Biochemist: The surface our antibody Fv covers is a patch of strands and loops, rich in acidic residues, on a cupin type-2 domain-containing protein from unclassified Nitrospirota.

The target is: MISFRDDRPNVHLVYDAPGIRAALFCLKAGQVVEPHVAPMNVLMTVVRGHGWILMGEDGELPVEAGSLVACRPDEPHGMRAPKDTDLVVLAVISAAPHPAH

The starting Fv is: VH: DVQLQESGPSLVKPSQTLSLTCSVTGDSITRRRWSWIRKFPGNRLEYMGFVFRREDPGYNPSLKSRISITRDTSKNQYYLDLNSVTTEDTATYYCANRNLDYWGQGTLVTVSA VL: DIVLTQSPATLSVTPGNSVSLSCRASQSLSRNLHWYQQKSHESPRLLIKYTNRLASGIPSRFSGSGSGTDFTLSINSVETEDFGMYFCQQTGSSPRTFGGGTKLEIK

Predicted complex (target, then binder):
């Protein structure tokens, strides 16, 4: 279940149900998930290692295993593994459907 | 009120190292992530890399370990070193914050024998 | 790398008219696409963040729309100061990449 890629962060769904999704983000040392926005609330918890959650435009919040960080839909978020260790983050996502128009 | 200014040589010979300085005023360089971008002849832009607030840089893989981005907090400056340049590295070089909402004026660097 | 294809390459417009500039991505970006303006002899200027968020100090005649792979920058009632180059840029995948640009010029 935890697995890494050499060329980019390895990201895969571990749970997918109505209203809730969970994805595992596996970053080898030095890898980055660039800050981006998503349309849903996201809870990120560190499963293994330490590093930073990237919040907003310039935020770099240090985190370690057991840390929990929440992001609102309009908040840019990302994550960074340090050069010397891997980082594994579980992202729990409110996968509620987008409102139909 | 954040201002960035590039400085360095305008002419570099092939195989040498291109070295540029970005001087930042109006904010501490420790409060943001800082980037280098270049614009080639023909209007092609390339995001070269950046430095995190705390330590490590992130680089565009296309630069194949030729690039180094460092900073000096005591001078409020950050730097670009690009090794083993060729004429294909001729471009206007910009410093900017990571979010690309503050840019320097740009400096043309020509790589020519 | 994600390729951003901007069209048209050149767009001629009479001031006062409205225009739309296209940016198409080789992969879905969700809303992680941004727009920049660069006038002659100036640095790029951020116009739009995250598809449709107007940057600070940018006139409301600029707007952005789209999602996924297809994005549009719209300029309502073009002013003479708006002529120049326009670039899209993505942050949905590393490395960050730019489109090839659209030149907006006077007709």
């Amino acid at each position: 279940m935890i697995s890494f890629r050499d060329d980019r962060p390895n990201v895969h769904l571990v749970y997918d149900a109505p209203g809730i999704r969970a994805a595992l983000f596996c970053l080898k040392a030095g890898q980055v998930v660039e800050p981006h926005v998503a349309p849903m609330n996201v809870l990120m918890t560190v499963v293994r290692g330490h590093g930073w959650i990237l919040m907003g435009e310039d935020g770099e919040l240090p985190v370690e295993a057991g840390s929990l960080v929440a992001c609102r839909p309009d908040e840019p978020h990302g994550m960074r593994a340090p050069k010397d260790t891997d980082l594994v983050v579980l992202a729990v996502i409110s996968a509620a459907p987008h409102p139909a128009h | 009120d954040v201002q960035l200014q590039e400085s360095g040589p305008s002419l570099v010979k092939p195989s040498q190292t291109l070295s540029l300085t970005c001087s930042v005023t109006g904010d501490s360089i420790t409060r943001r992530r800082w980037s280098w971008i270049r614009k080639f002849p023909g209007n092609r832009l390339e995001y070269m890399g950046f430095v995190f607030r705390r330590e490590d840089p992130g680089y565009n893989p296309s630069l194949k370990s030729r690039i180094s981005i460092t900073r000096d907090t005591s001078k409020n400056q950050y730097y670009l070193d690009l090794n083993s340049v060729t004429t294909e590295d001729t471009a206007t070089y910009y410093c900017a914050n990571r979010n690309l909402d503050y840019w320097g004026q740009g400096t043309l660097v020509t790589v020519s024998a | 790398d994600i390729v951003l294809t901007q069209s048209p390459a050149t767009l001629s417009v009479t001031p006062g008219n409205s225009v739309s500039l296209s940016c198409r991505a080789s992969q879905s970006l969700s809303r992680n696409l941004h727009w920049y303006q660069q006038k002659s002899h100036e640095s790029p200027r951020l116009l739009i963040k995250y598809t449709n968020r107007l940057a600070s100090g940018i006139p409301s005649r600029f707007s952005g729309s789209g999602s996924g792979t297809d994005f549009t920058l719209s300029i309502n009632s073009v002013e003479t100061e708006d002529f120049g180059m326009y670039f899209c840029q993505q942050t949905g995948s590393s490395p960050r990449t730019f489109g090839g640009g659209t030149k907006l010029e006077i007709k």

Structural biologist: Every structure and outcome here is predicted, with no binding measurements involved. Numbering is sequential along each chain. HC and LC mark the antibody's heavy and light chains, and unprefixed residues are the target's.

Biochemist: What do F to Y at HC position 52 and R to P at HC position 53 do to the interaction?

Structural biologist: They are predicted to loosen it. HC F52 lies against V32, L54, E60 and R80, while HC R53 hydrogen-bonds to the D58 backbone and, through its own backbone, to E60. The variant cannot be placed reliably. Proline lacks an amide hydrogen, which might matter, but the changes aren't separated here.

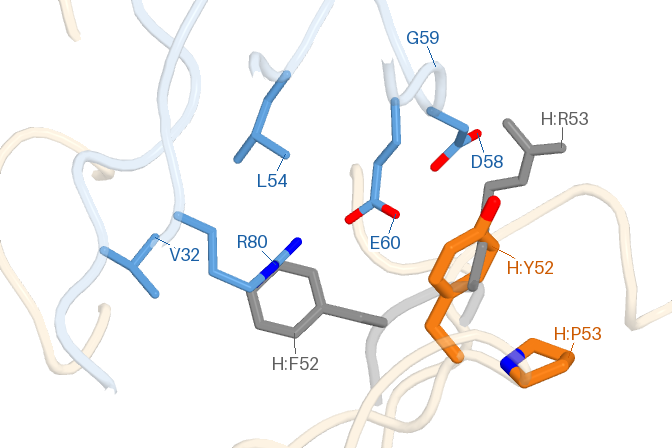
F to Y at HC position 52 and R to P at HC position 53, old side chains gray and new orange, with target V32, L54, D58, E60 and R80 in blue. Throughout, dashed lines are the polar contacts of just the one model drawn; only those that persist from model to model count as bonds in the text.

Biochemist: With S to E at LC position 93, is the binder stronger or weaker?

Structural biologist: Neither; predicted binding is comparable. The serine has no stable contact, and glutamate gains a salt bridge to R8. However, HC N99 loses its hydrogen bond to E57, perhaps offsetting that.

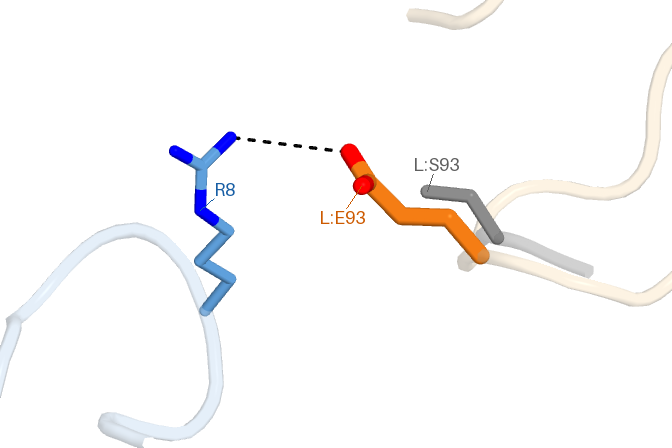
S to E at LC position 93, with target R8.

Biochemist: Should R to D at HC position 54 and N to S at HC position 99 go into affinity maturation?

Structural biologist: Yes; they boost predicted binding, and both enter the parent sequence. HC position 54 trades contact with W52 for a salt bridge to R80, despite the nearby negative charge of E60. HC position 99 loses its hydrogen bond and only grazes E57. The bridge is a plausible cause, though neither change is isolated.

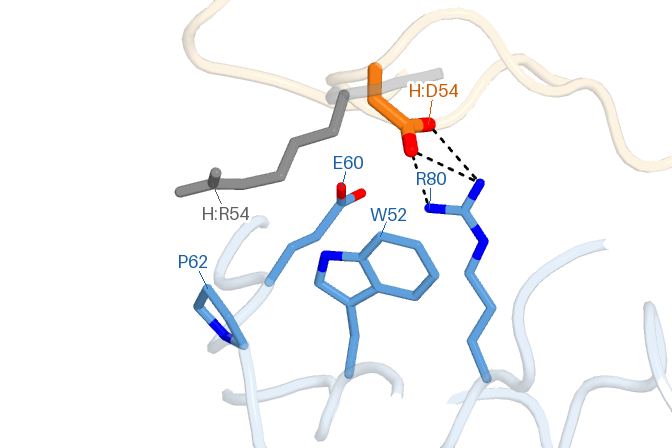
R to D at HC position 54, with target W52, E60 and R80.

Biochemist: Describe how affinity responds to F to L at HC position 52.

Structural biologist: Predicted affinity falls. Leucine keeps R80 but loses V32, L54 and E60, and the HC R53 backbone bond to E60 disappears. New contacts from HC F50 to V32 and LC R96 to E34 apparently cannot replace the broad ring.

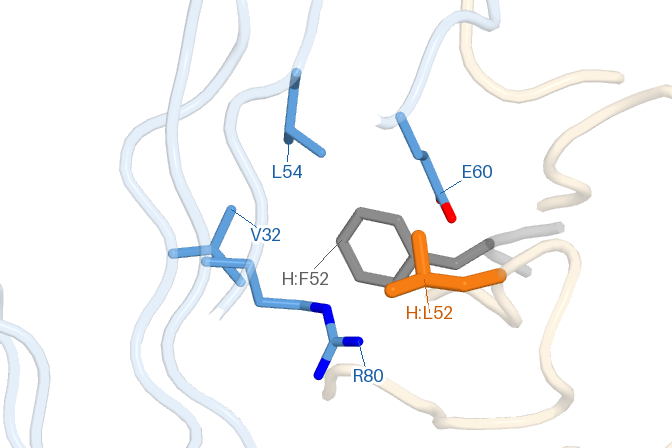
F to L at HC position 52, with target V32, L54, E60 and R80.

Biochemist: Say what D to W at HC position 56 does.

Structural biologist: It loosens the modelled interaction. Tryptophan still rests against K83 but cannot form aspartate's salt bridge with R80. HC F52's contact and HC R53's backbone bond with E60 also go, suggesting that the bulk disturbs the loop.

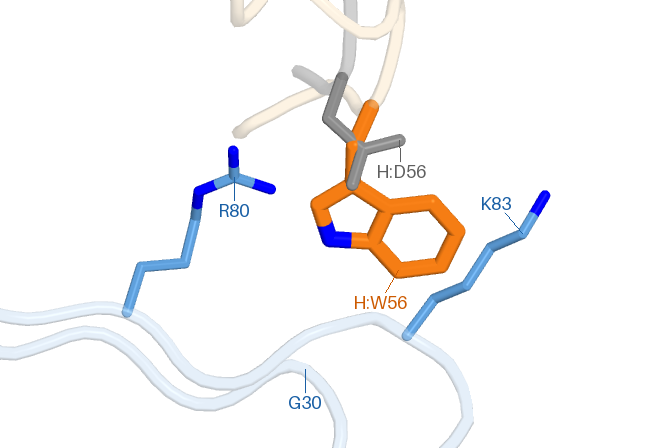
D to W at HC position 56, with target R80 and K83.

Biochemist: Would R to L at both HC position 53 and LC position 96 make a stronger or weaker binder?

Structural biologist: Weaker, by prediction. HC L53 holds on to E60 but loses D58, while LC L96 meets E34 more fully than arginine does. Removing positive charges beside an acidic surface may be the cost.

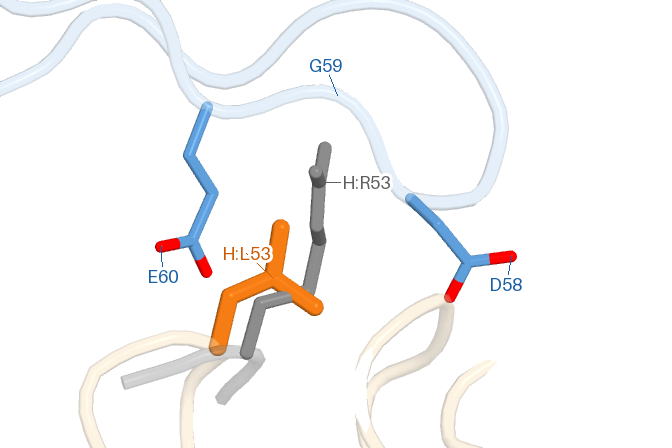
R to L at HC position 53, with target D58, G59 and E60.

Biochemist: Does R to Y at HC position 53 belong in the maturation round?

Structural biologist: No; it severely undermines predicted binding. Arginine engages D58 and E60, but the tyrosine variant has no dependable modelled arrangement, so the structural cause is uncertain.

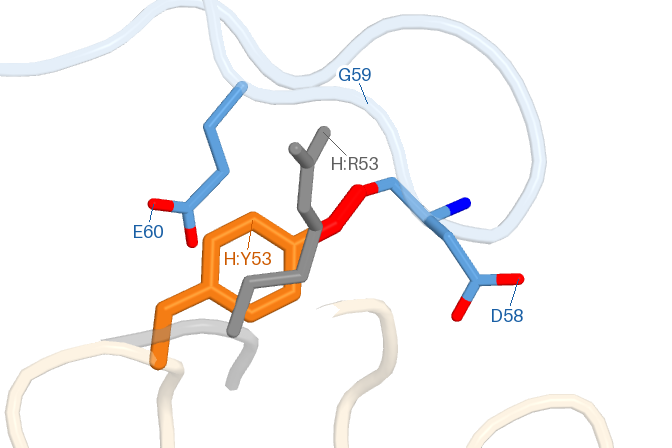
R to Y at HC position 53, with target D58, G59 and E60.

Biochemist: What happens to affinity with G to Y at LC position 92?

Structural biologist: Predicted affinity rises, and the change joins the parent sequence. Glycine has no lasting contact and tyrosine only brushes E34, so the contacts don't explain the gain.

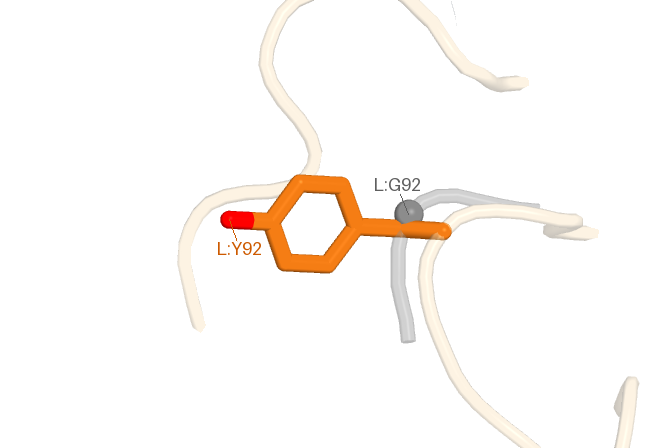
G to Y at LC position 92, with no target residue near enough to draw.

Biochemist: How does R to H at HC position 53 affect the interaction?

Structural biologist: It is expected to loosen it. Histidine still hydrogen-bonds to the D58 backbone and to E60, but arginine's main-chain bond to E60 is gone. HC R33 and HC F52 also stop pressing against E60, which may account for the decline.

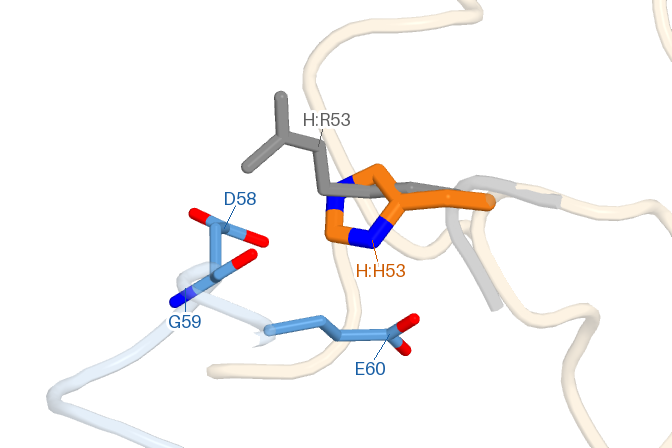
R to H at HC position 53, with target D58, G59 and E60.

Biochemist: With F to Y at HC position 52 alone, stronger or weaker?

Structural biologist: Stronger, as computed, so the parent sequence takes it. The ring keeps E60 and R80 but leaves V32 and L54, and HC R53 loses its D58 bond. Those losses don't explain an improvement. The result does point to proline as the problem in the earlier pairing, though the background differs.

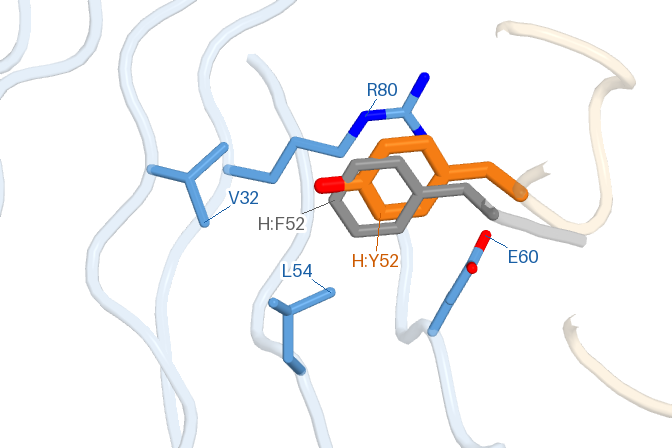
F to Y at HC position 52, with target V32, L54, E60 and R80.

Biochemist: Should we include R to T at HC position 53 with R to G at HC position 98?

Structural biologist: Optional; predicted binding seems unaffected, and the parent sequence stays. Threonine keeps the backbone bond to E60 and adds another hydrogen bond to it. HC position 98 gives up its E34 salt bridge and E57 contact, but HC N97, HC G98 and HC S99 now hydrogen-bond to D58. HC R33 loses its G59 bond and some D58 contact, and HC D56 its R80 bridge. Gains and losses may cancel.

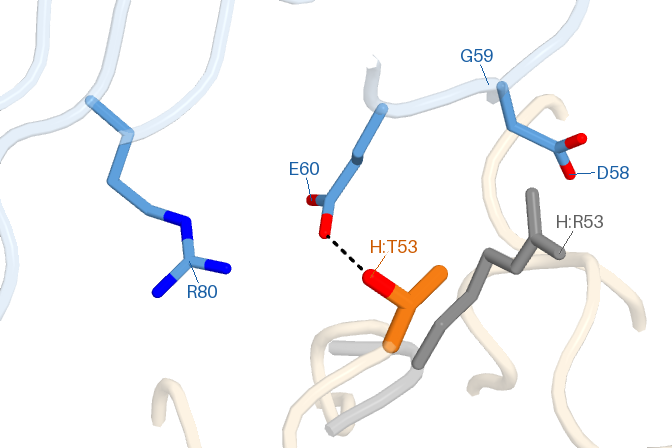
R to T at HC position 53, with target D58, G59, E60 and R80.

Biochemist: Describe the effect of Y to L at HC position 52 with S to G at LC position 94.

Structural biologist: Predicted affinity falls sharply. Leucine retains R80 but not E60, and glycine loses serine's hydrogen bond to E34. HC R33 gains a backbone bond to D58, and LC N32 switches its bond from P35 to V37. Either change could contribute to the drop.

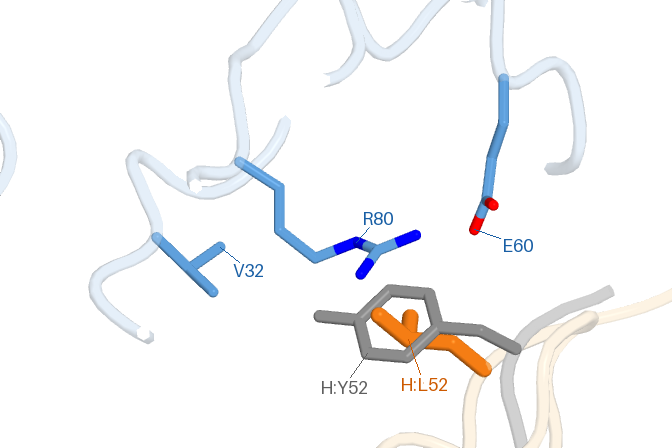
Y to L at HC position 52, with target V32, E60 and R80.

Biochemist: What does D to E at HC position 56 do?

Structural biologist: Nothing notable; the modelled interaction holds, and the parent sequence keeps aspartate. Aspartate pairs with R80 and K83, glutamate only with K83, which seems sufficient.

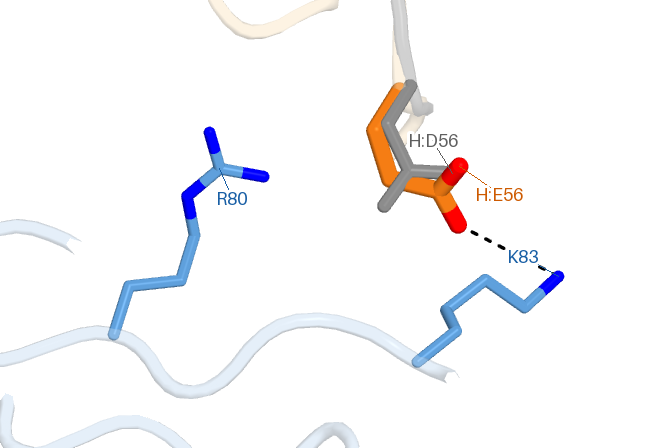
D to E at HC position 56, with target R80 and K83.

Biochemist: Would you call the binder stronger or weaker after S to K at LC position 94?

Structural biologist: Much weaker, in the prediction. Serine hydrogen-bonds to E34, whereas lysine hardly meets it despite the opposite charge. A short hydrogen-bond donor probably fits better.

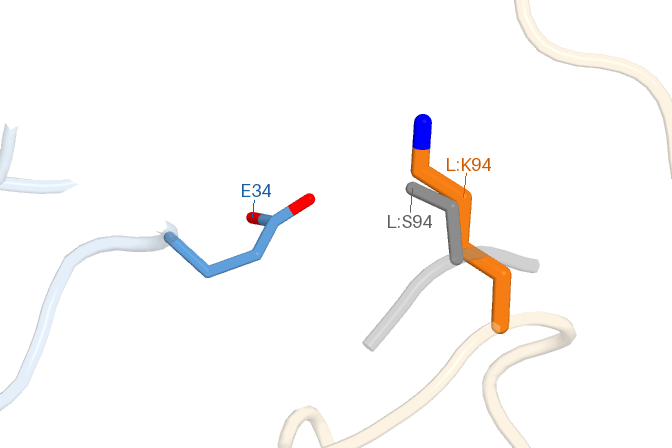
S to K at LC position 94, with target E34.

Biochemist: Should R to N at HC position 53 go forward?

Structural biologist: No; it seems to undermine computed binding. Asparagine stays against E60 without the backbone hydrogen bond, and HC R33 loses its close fit there, suggesting a poorer hold on that glutamate.

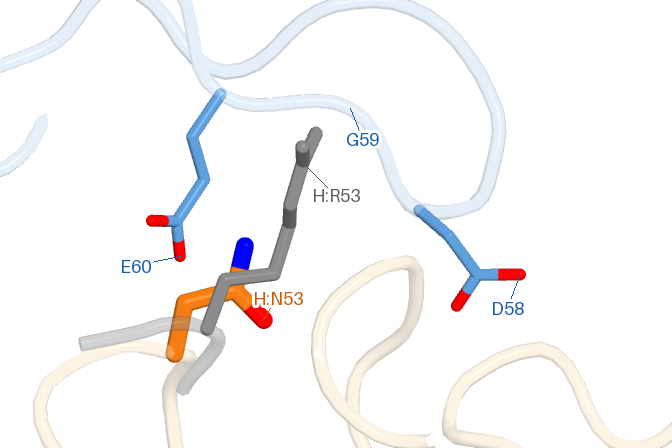
R to N at HC position 53, with target D58, G59 and E60.

Biochemist: How does affinity respond to R to H at HC position 53 in the current parent sequence?

Structural biologist: Predicted affinity falls again. Histidine bonds to the D58 backbone and touches G59 and E60, but loses the backbone bond to E60. HC R33's salt bridge and HC Y52's contact with E60 vanish too, again implicating that residue.

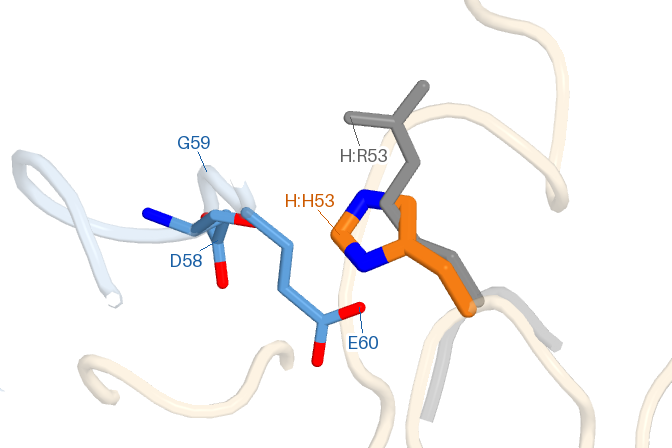
R to H at HC position 53, with target D58, G59 and E60.

Biochemist: Say what Y to F at HC position 52 and S to E at LC position 94 do together.

Structural biologist: They greatly loosen the predicted interaction. Tyrosine contacts E60 and R80, and serine bonds to E34, but the variant's placement is too uncertain to compare. Repulsion from E34 is plausible, on top of undoing the favorable tyrosine.

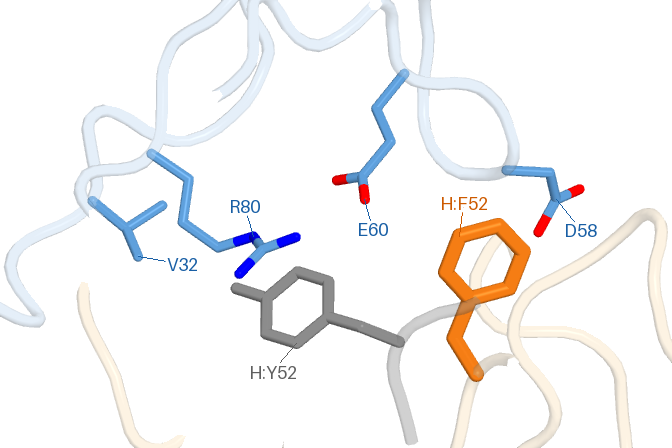
Y to F at HC position 52, with target V32, D58, E60 and R80.

Biochemist: And R to T at LC position 31 with R to M at LC position 53: stronger or weaker?

Structural biologist: Stronger, as modelled, and both enter the parent sequence. LC R31 has no persistent contact, and threonine just skims V37. LC M53 gives up arginine's bond to the D74 backbone, lightly touching V37 and D74. HC R33 gains a backbone bond to D58, which may help, but the local contacts offer little explanation.

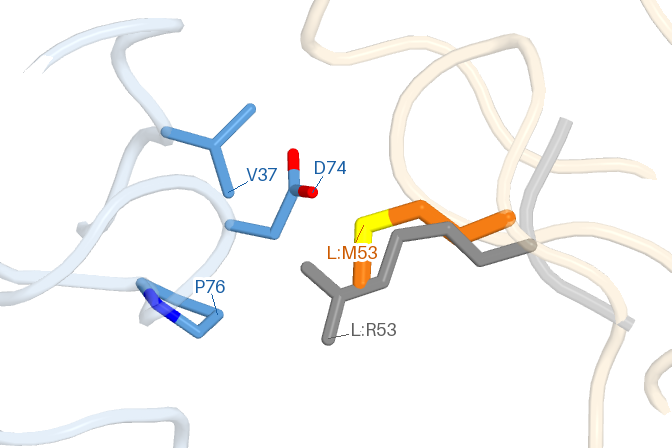
R to M at LC position 53, with target V37, D74 and P76.

Biochemist: Which design comes out best overall?

Structural biologist: That variant, predicted to bind far better than the start, with a confidently modelled interface. It carries HC Y52, HC D54, HC S99, LC T31, LC M53 and LC Y92.

Its sequence is: VH: DVQLQESGPSLVKPSQTLSLTCSVTGDSITRRRWSWIRKFPGNRLEYMGFVYRDEDPGYNPSLKSRISITRDTSKNQYYLDLNSVTTEDTATYYCANRSLDYWGQGTLVTVSA VL: DIVLTQSPATLSVTPGNSVSLSCRASQSLSTNLHWYQQKSHESPRLLIKYTNMLASGIPSRFSGSGSGTDFTLSINSVETEDFGMYFCQQTYSSPRTFGGGTKLEIK

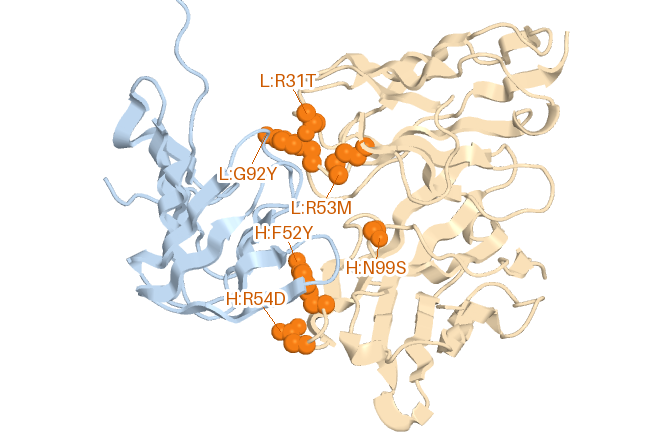
The final complex, target pale blue and binder pale orange, with side chains that differ from the start as orange spheres.

Biochemist: So what does this target want from a binder?

Structural biologist: The predictions favor matching charge patch by patch. HC R32 and HC R33 pair with D58 and E60, while HC R98 and LC R96 pair with E34 and E57. The basic R80 and K83 suit acids: aspartate at HC position 54, and aspartate or glutamate at HC position 56. LC N32 and LC Y50 cover P35 to V37 and P76.

They also favor an aromatic ring, preferably tyrosine, at HC position 52, arginine with its backbone bond to E60 at HC position 53, and serine at LC position 94. Tyrosine at LC position 92 and the LC T31 and LC M53 pair help for less clear reasons.

They disfavor leucine at HC position 52, tryptophan at HC position 56 and long charged side chains at LC position 94. At HC position 53, every replacement tried alone fares worse, and only threonine, in combination with HC G98, holds level.